The target is a bacterial inorganic pyrophosphatase.

Target sequence: MHPWHDLGPGRGTPRVVDAFIEIPRGGRVKYEVDGDTGLLRASRVLYGAIHYPANYGFIARTLDDDGDALDILVLAQEEVQPGALVSARVIGVMPMIDGGDVDDKVIAVMVGDPAFEVVRSLDDLPPYAMNEIMRFFGDDKAREEKEVRVAAPLGLDEAVRVVEQCCLAYDADRAARATAGRA

Starting minibinder: SEIRVVLEVSLRKMRKALARGDENGFNFYAGRFEAYAGMLLPEERNEEYLEAVREFEELRRAFAEQMARR

In silico complex, binder last:
């Protein structure tokens, strides 16, 4: 079973999605689903005294332009165990440039967390919440990656379209691979 | 600024959509570029902004030519 390919994006997609959590809120270990095995692999520990500001993972059966699954940040009061599925209500998207490609980060809140029940858009969050997320992803040293530039967060309508497009892109890619495999 | 990063993101997405013939993707990101470019104040429309607008127009022209050949 491979979490990217064998799970779905959730019955409420694109507005409520199932997020596969790789990295818990507050974590310093970068876990990633291994493309070959489907297991979580601990790839590195973050530099410095920084921690993931939200539960972090991806939406299954999506494909972003960087060739990976569409990433998602799930705001919640608590950390979520790596490998758990979380029902997440989409509220926005934060595009960023990470090296040569755009890497979209969907912003969502955990369904079933009372602290976030009334949060329906980025405007319902305290301003510092998005600032913390933007700062985390903009810190090149913390990620040990190429120069990173973070875009202004975009609202719910933009996020919904990104989720929908990434679902369609995944299906198109898998169809193309199936055709190529028969040749 | 962060808005200017949105413009650059949109241009990168437009380039990829053009390269792969993705009409829906191209139109989506072109619309985003126009909306966010319109949010910049006149004093924010510097040389970097003008270069972005020039590339935007070049991409739209190339896309129109691609669609005409289909």
């Amino acid at each position: 079973m491979h979490p990217w390919h064998d799970l779905g994006p959730g019955r409420g997609t694109p507005r409520v999605v199932d997020a596969f959590i790789e990295i818990p809120r507050g974590g310093r270990v970068k876990y990633e689903v291994d493309g070959d095995t489907g297991l979580l692999r601990a790839s590195r520990v973050l530099y410095g005294a920084i921690h993931y500001p939200a539960n972090y993972g991806f939406i299954a059966r999506t494909l972003d332009d960087d060739g990976d699954a569409l990433d998602i940040l799930v705001l919640a009061q608590e950390e979520v165990q790596p490998g758990a599925l979380v029902s997440a209500r989409v509220i926005g998207v934060m595009p960023m440039i990470d090296g040569g490609d755009v890497d979209d980060k969907v912003i969502a809140v955990m369904v079933g967390d009372p602290a976030f029940e009334v949060v329906r858009s980025l405007d319902d969050l305290p301003p510092y919440a998005m600032n913390e997320i933007m700062r985390f992803f903009g810190d090149d040293k913390a990620r040990e990656e190429k120069e990173v530039r973070v875009a202004a967060p975009l609202g719910l309508d933009e996020a919904v379209r990104v989720v929908e497009q990434c679902c369609l892109a995944y299906d198109a890619d898998r169809a193309a691979r199936a055709t190529a495999g028969r040749a | 600024s962060e808005i200017r990063v949105v413009l650059e993101v949109s241009l990168r997405k437009m380039r990829k959509a053009l390269a792969r013939g993705d009409e829906n993707g191209f139109n989506f990101y072109a619309g985003r570029f126009e909306a966010y470019a319109g949010m910049l104040l006149p004093e924010e429309r510097n040389e970097e902004y003008l270069e972005a607008v020039r590339e935007f127009e070049e991409l739209r022209r190339a896309f129109a030519e691609q669609m005409a050949r289909r």

All structures and binding outcomes here are computed predictions, not measurements.

## Round 1: V6T, E8N and K13N

Would I regret ordering V6T, E8N and K13N together? Probably: predicted binding is far worse, and the starting design stays.

All three sit in the binder's first helix. V6 rests against the target's A151, A152 and L154, E8 pairs with target R149, and K13 forms salt bridges with target D64, D65 and D104. The variant cannot be placed reliably. Losing a nonpolar contact and complementary charges is a plausible cause, but no single substitution can be blamed.

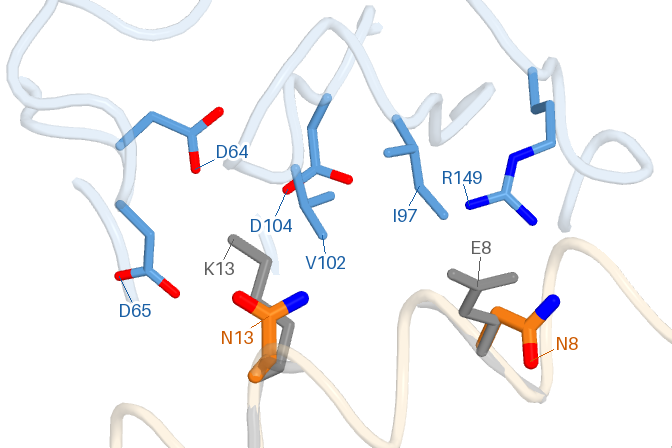
K13N and E8N overlaid on the earlier pose near D64, D65, D104 and R149, with old side chains gray, new ones orange and target residues blue. Each close-up shows one of several predicted models, with close polar atoms joined by dashes; the description keeps to bonds found in a majority of the models.

## Round 2: R12I and K13F

With R12I and K13F, does predicted binding drop? Yes, steeply.

In the first helix, R12 lies against target I97 and V102 and hydrogen-bonds to the backbone of G100. Neither replacement side chain can form hydrogen bonds or salt bridges, which may leave the target's aspartates without a partner. No dependable pose emerges.

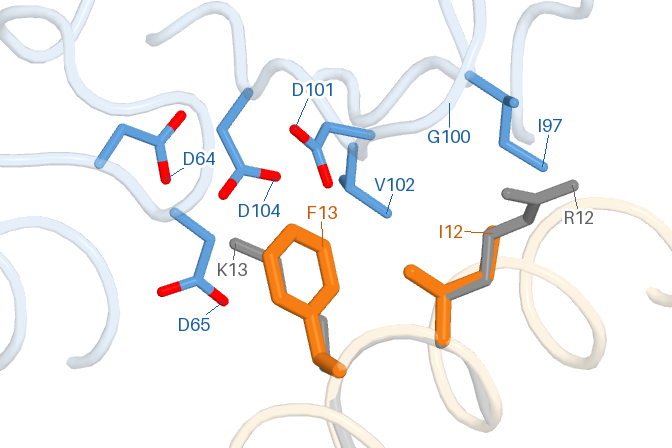
K13F and R12I overlaid on the earlier pose near target D64, D65, G100 and V102.

## Round 3: V9S and K13F

Is V9S with K13F an improvement or a regression? A large predicted regression.

V9, a helical turn before K13, nestles against target P95, I97 and V102. Serine is small and polar, so it probably covers that greasy patch poorly, while phenylalanine again removes the charge at 13. The pose is too uncertain to separate these effects.

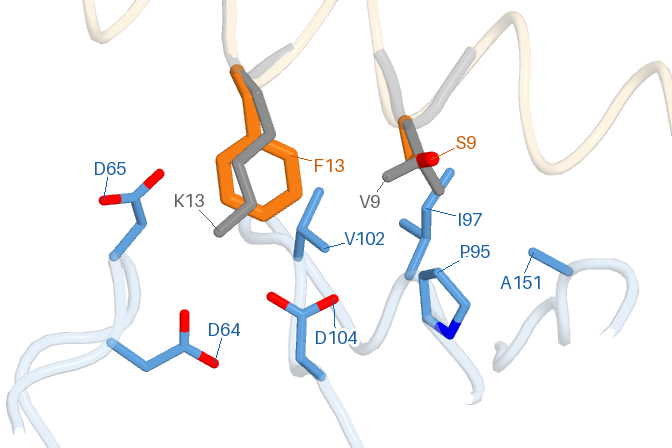
K13F and V9S overlaid on the earlier pose near target D64, P95, I97 and V102.

## Round 4: Y36M

Suppose Y36M is introduced. Is binding predicted to drop? Yes, plainly.

Y36, in the binder's second helix, leans on target L154, whereas methionine only grazes it. A broad ring seems to cover this leucine better than a slender, flexible chain.

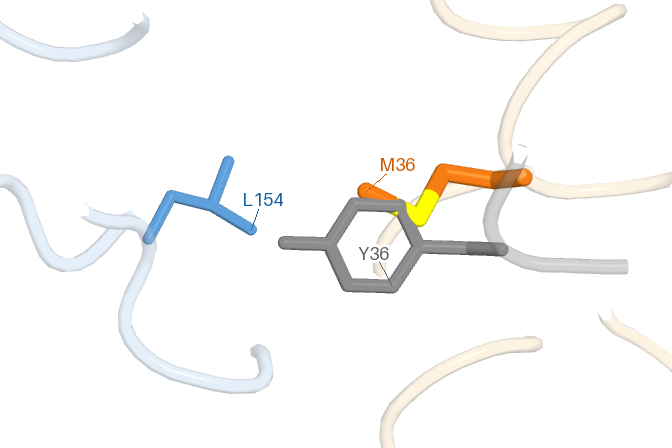
Y36M beside target L154.

## Round 5: R12H, R20L and L40M

Would I regret ordering R12H, R20L and L40M? No, predicted binding improves, and all three carry forward.

The binder shifts on the target. R12 sat near the like charge of target R149; H12 instead hydrogen-bonds to D65 while still touching V102. R20, further along the first helix, trades its salt bridge with D65 for leucine's nonpolar contact with target L168 and A169. Position 40, in a loop, makes no lasting contact with either side chain.

Binder K13 and K16 now reach target Q165, while binder E2 and V6 lose some contacts. Less repulsion and new hydrophobic packing may both help, though the credit cannot be divided.

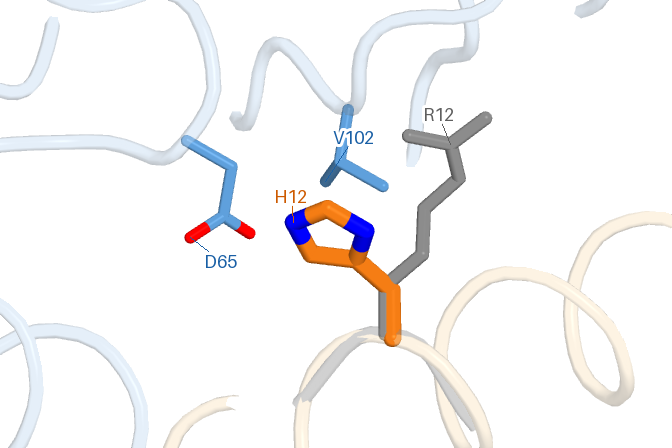
R12H near target D65 and V102, with the old binder overlaid on the new pose.

## Round 6: K13R

Does predicted binding drop with K13R? No, it climbs sharply, making this the best design so far.

K13 pairs with target D64, D65 and D104 and has a backbone hydrogen bond with Q165. Arginine gives up D65, keeps the rest and adds a hydrogen bond to Q165. Its broad guanidinium group can donate in several directions, which probably suits this acidic, polar site. Binder Y29 and R32 also gain contacts with target V162 and L154, respectively.

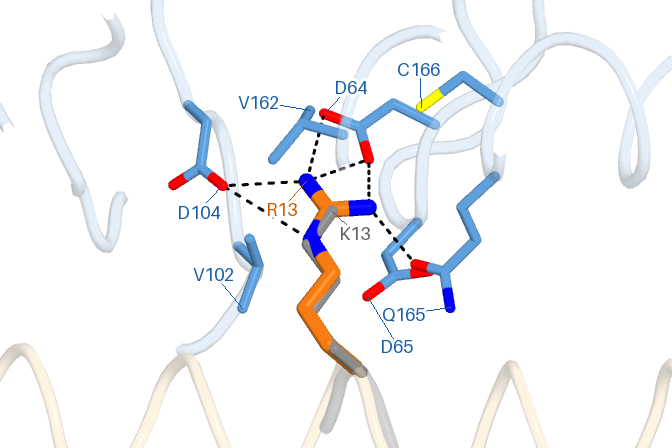
K13R among target D64, D65, D104 and Q165.

## Round 7: V5L and H12I

Do V5L and H12I improve on the best design so far, or set it back? They set predicted binding far back.

V5, early in the first helix, fits among target P95, I97, R149, V150 and A151. Leucine, though larger, loses P95 and V150. I12 touches V102 as histidine does, but binder R13 loses its bridge to target D64, and binder E2 lets go of A151 and A152. The larger residue at 5 may unseat the helix, although H12I could also be responsible.

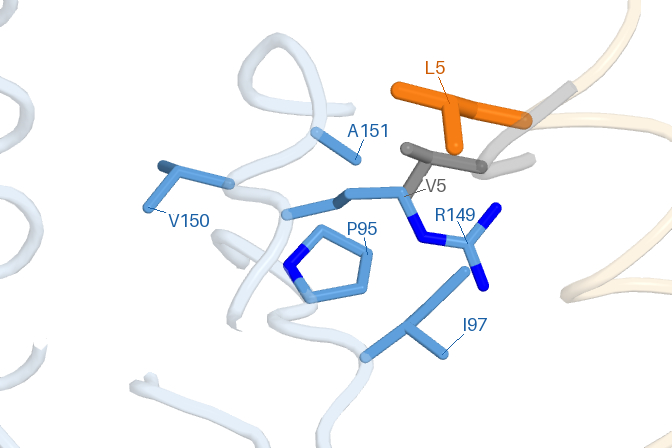
V5L among target P95, I97, R149, V150 and A151.

## Round 8: E8P, R13E and F28Q

Assume E8P, R13E and F28Q go in together. Is binding predicted to fall? Yes, a long way.

The binder adopts a different pose, in which neither P8 nor E13 stays in touch with the target. Proline tends to disrupt helices and cannot pair with target R149, while glutamate would be repelled by the aspartates that R13 engages. In the second helix, F28 spans target D157, E158 and R161, but glutamine reaches only D157. Any of these could contribute.

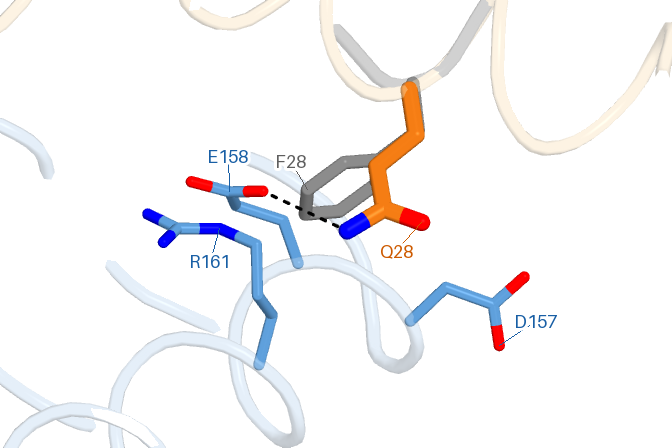
F28Q near target D157, E158 and R161, with the old binder overlaid on the new pose.

## Round 9: V5F and L20H

Is V5F with L20H an order I would regret? Probably, since predicted binding gets much worse.

No reliable placement is found. Phenylalanine may be too bulky for valine's niche by target P95 and V150, which would fit the result with leucine. Histidine also brings polarity to the nonpolar L168 and A169, so the cause remains shared or uncertain.

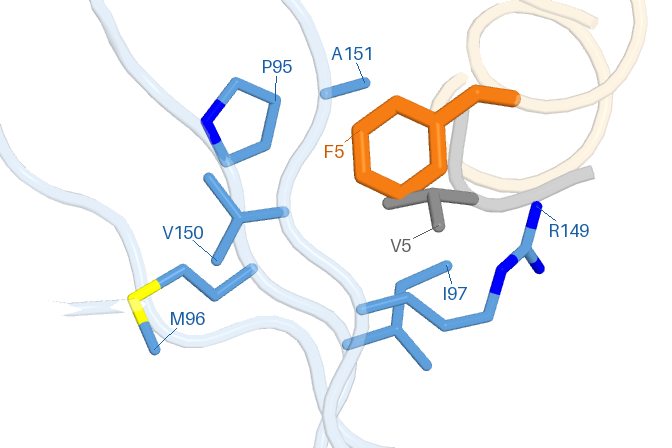
V5F overlaid on the earlier pose near target P95, I97 and V150.

## Round 10: E8M and H12I

With E8M and H12I, does predicted binding fall? Yes, sharply.

M8 keeps glutamate's contact with target I97 but cannot form its salt bridge with R149. I12 still touches V102. Nearby contacts rearrange, with binder R13 gaining target D65 and V102 but losing a hydrogen bond to Q165. The missing charge pair is a reasonable suspect, but H12I is common to this loss and round 7's.

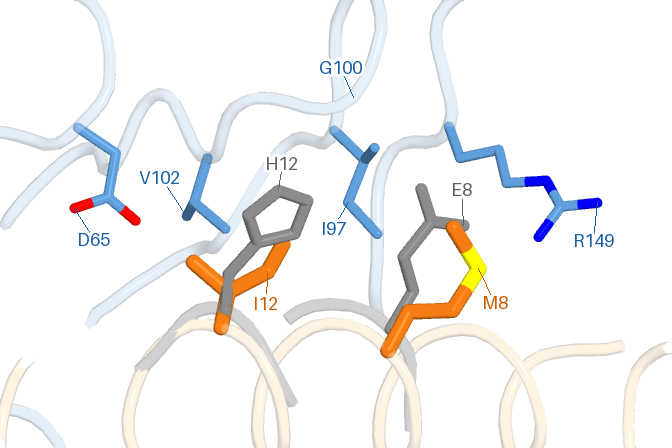
H12I and E8M near target I97, V102 and R149.

## Round 11: Y49F

Is Y49F a step forward or back? Neither: predicted binding is about level, and it is not kept.

Position 49 lies in the third helix, and neither ring makes lasting contact with the target, so the hydroxyl probably matters little. Binder H12 picks up a contact with target D65, without evident benefit.

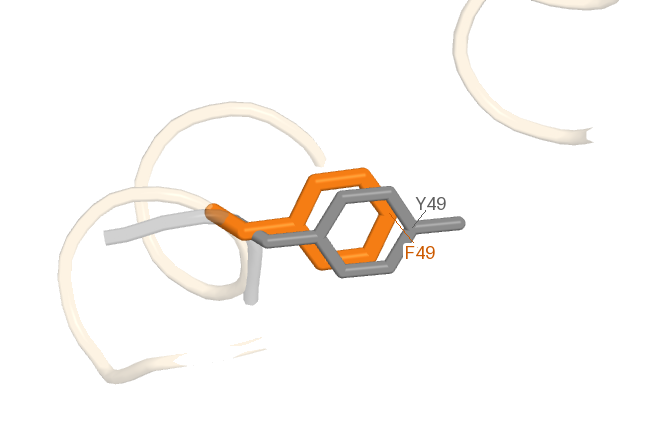
Y49F, with no target residue close enough to draw.

## Round 12: K16M

If K16M is introduced, is binding predicted to drop? Yes, severely.

K16, in the first helix, forms a salt bridge with target D65, hydrogen-bonds to the backbone of L63 and lies against Q165. Methionine has similar length but no charged tip, and the variant has no trustworthy pose. Since this substitution comes alone, it suggests that lysine's amino group matters here.

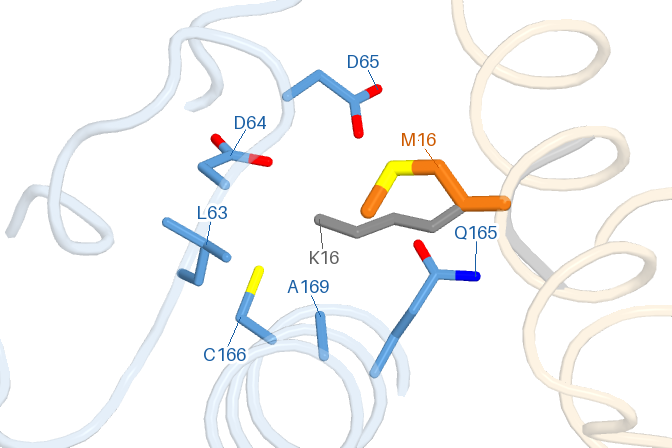
K16M overlaid on the earlier pose near target L63, D65 and Q165.

## Round 13: V9F and L20W

Would I be sorry to order V9F with L20W? Probably; predicted binding is far poorer.

V9 sits against target I97 and V102, and L20 against L168 and A169. Both replacements are hydrophobic but much bulkier, so either may crowd the interface. The binder's placement is too uncertain to confirm this.

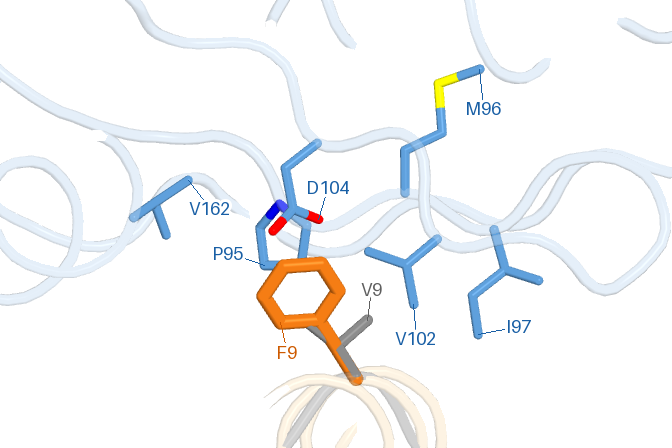
V9F overlaid on the earlier pose near target P95, I97 and V102.

## Round 14: R13M

Does R13M lower predicted binding? Yes, greatly.

Methionine touches target Q165 but loses arginine's hydrogen bonds to it and the salt bridges with D64 and D104. Small gains and losses elsewhere in the first helix do not compensate. A long side chain is apparently not enough without positive charge and hydrogen-bond donors.

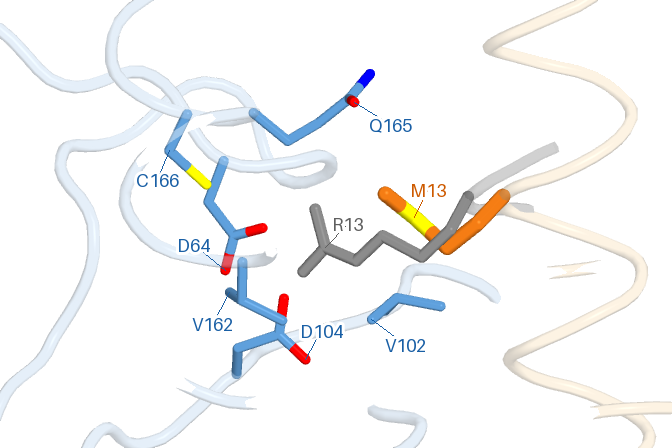
R13M among target D64, D104 and Q165.

## Round 15: N24D and Y29F

Are N24D and Y29F an improvement or a regression? A predicted improvement, and both are kept.

Both lie in the second helix. D24, like asparagine, only brushes target R161. F29 still rests against R161 but lacks tyrosine's hydrogen bonds to the backbone of R161 and V162. These contacts do not explain the gain, though aspartate might feel some attraction to the arginine.

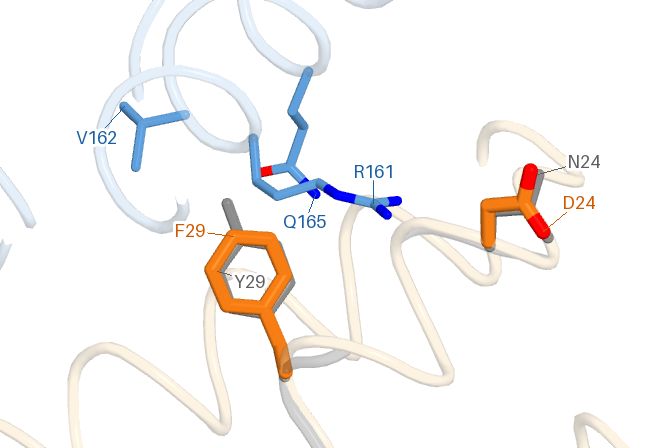
Y29F and N24D near target R161, V162 and Q165.

## What the target wants

The best design overall carries R12H, K13R, R20L, N24D, Y29F and L40M. Its interface is modelled with confidence, and its predicted binding is far better than the start's.

Final sequence: SEIRVVLEVSLHRMRKALALGDEDGFNFFAGRFEAYAGMMLPEERNEEYLEAVREFEELRRAFAEQMARR

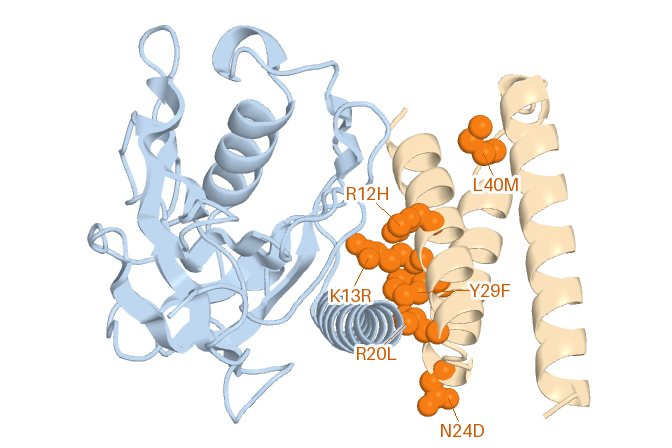
The final complex, with the target pale blue, the binder pale orange and side chains that differ from the start as orange spheres.

The predictions most clearly favor arginine at binder position 13, facing target D64, D104 and Q165, and lysine at 16, although K16's only listed contact in the final model is with Q165. Methionine at either position is heavily penalized. An aromatic ring at 36 also does better than methionine.

Evidence from combined substitutions is less certain. It favors compact valines at 5 and 9 against the patch around target I97, glutamate at 8 opposite R149, histidine at 12 beside D65 and V102, and leucine at 20 on L168 and A169. In the second helix, phenylalanines at 28 and 29 rest against target R161, while R32 pairs with E158.

Overall, the predictions favor keeping the first helix's charge pairs and modestly sized hydrophobic residues, and avoiding bulky rings at 5, 9 and 20, proline at 8, and neutral or acidic residues at 13.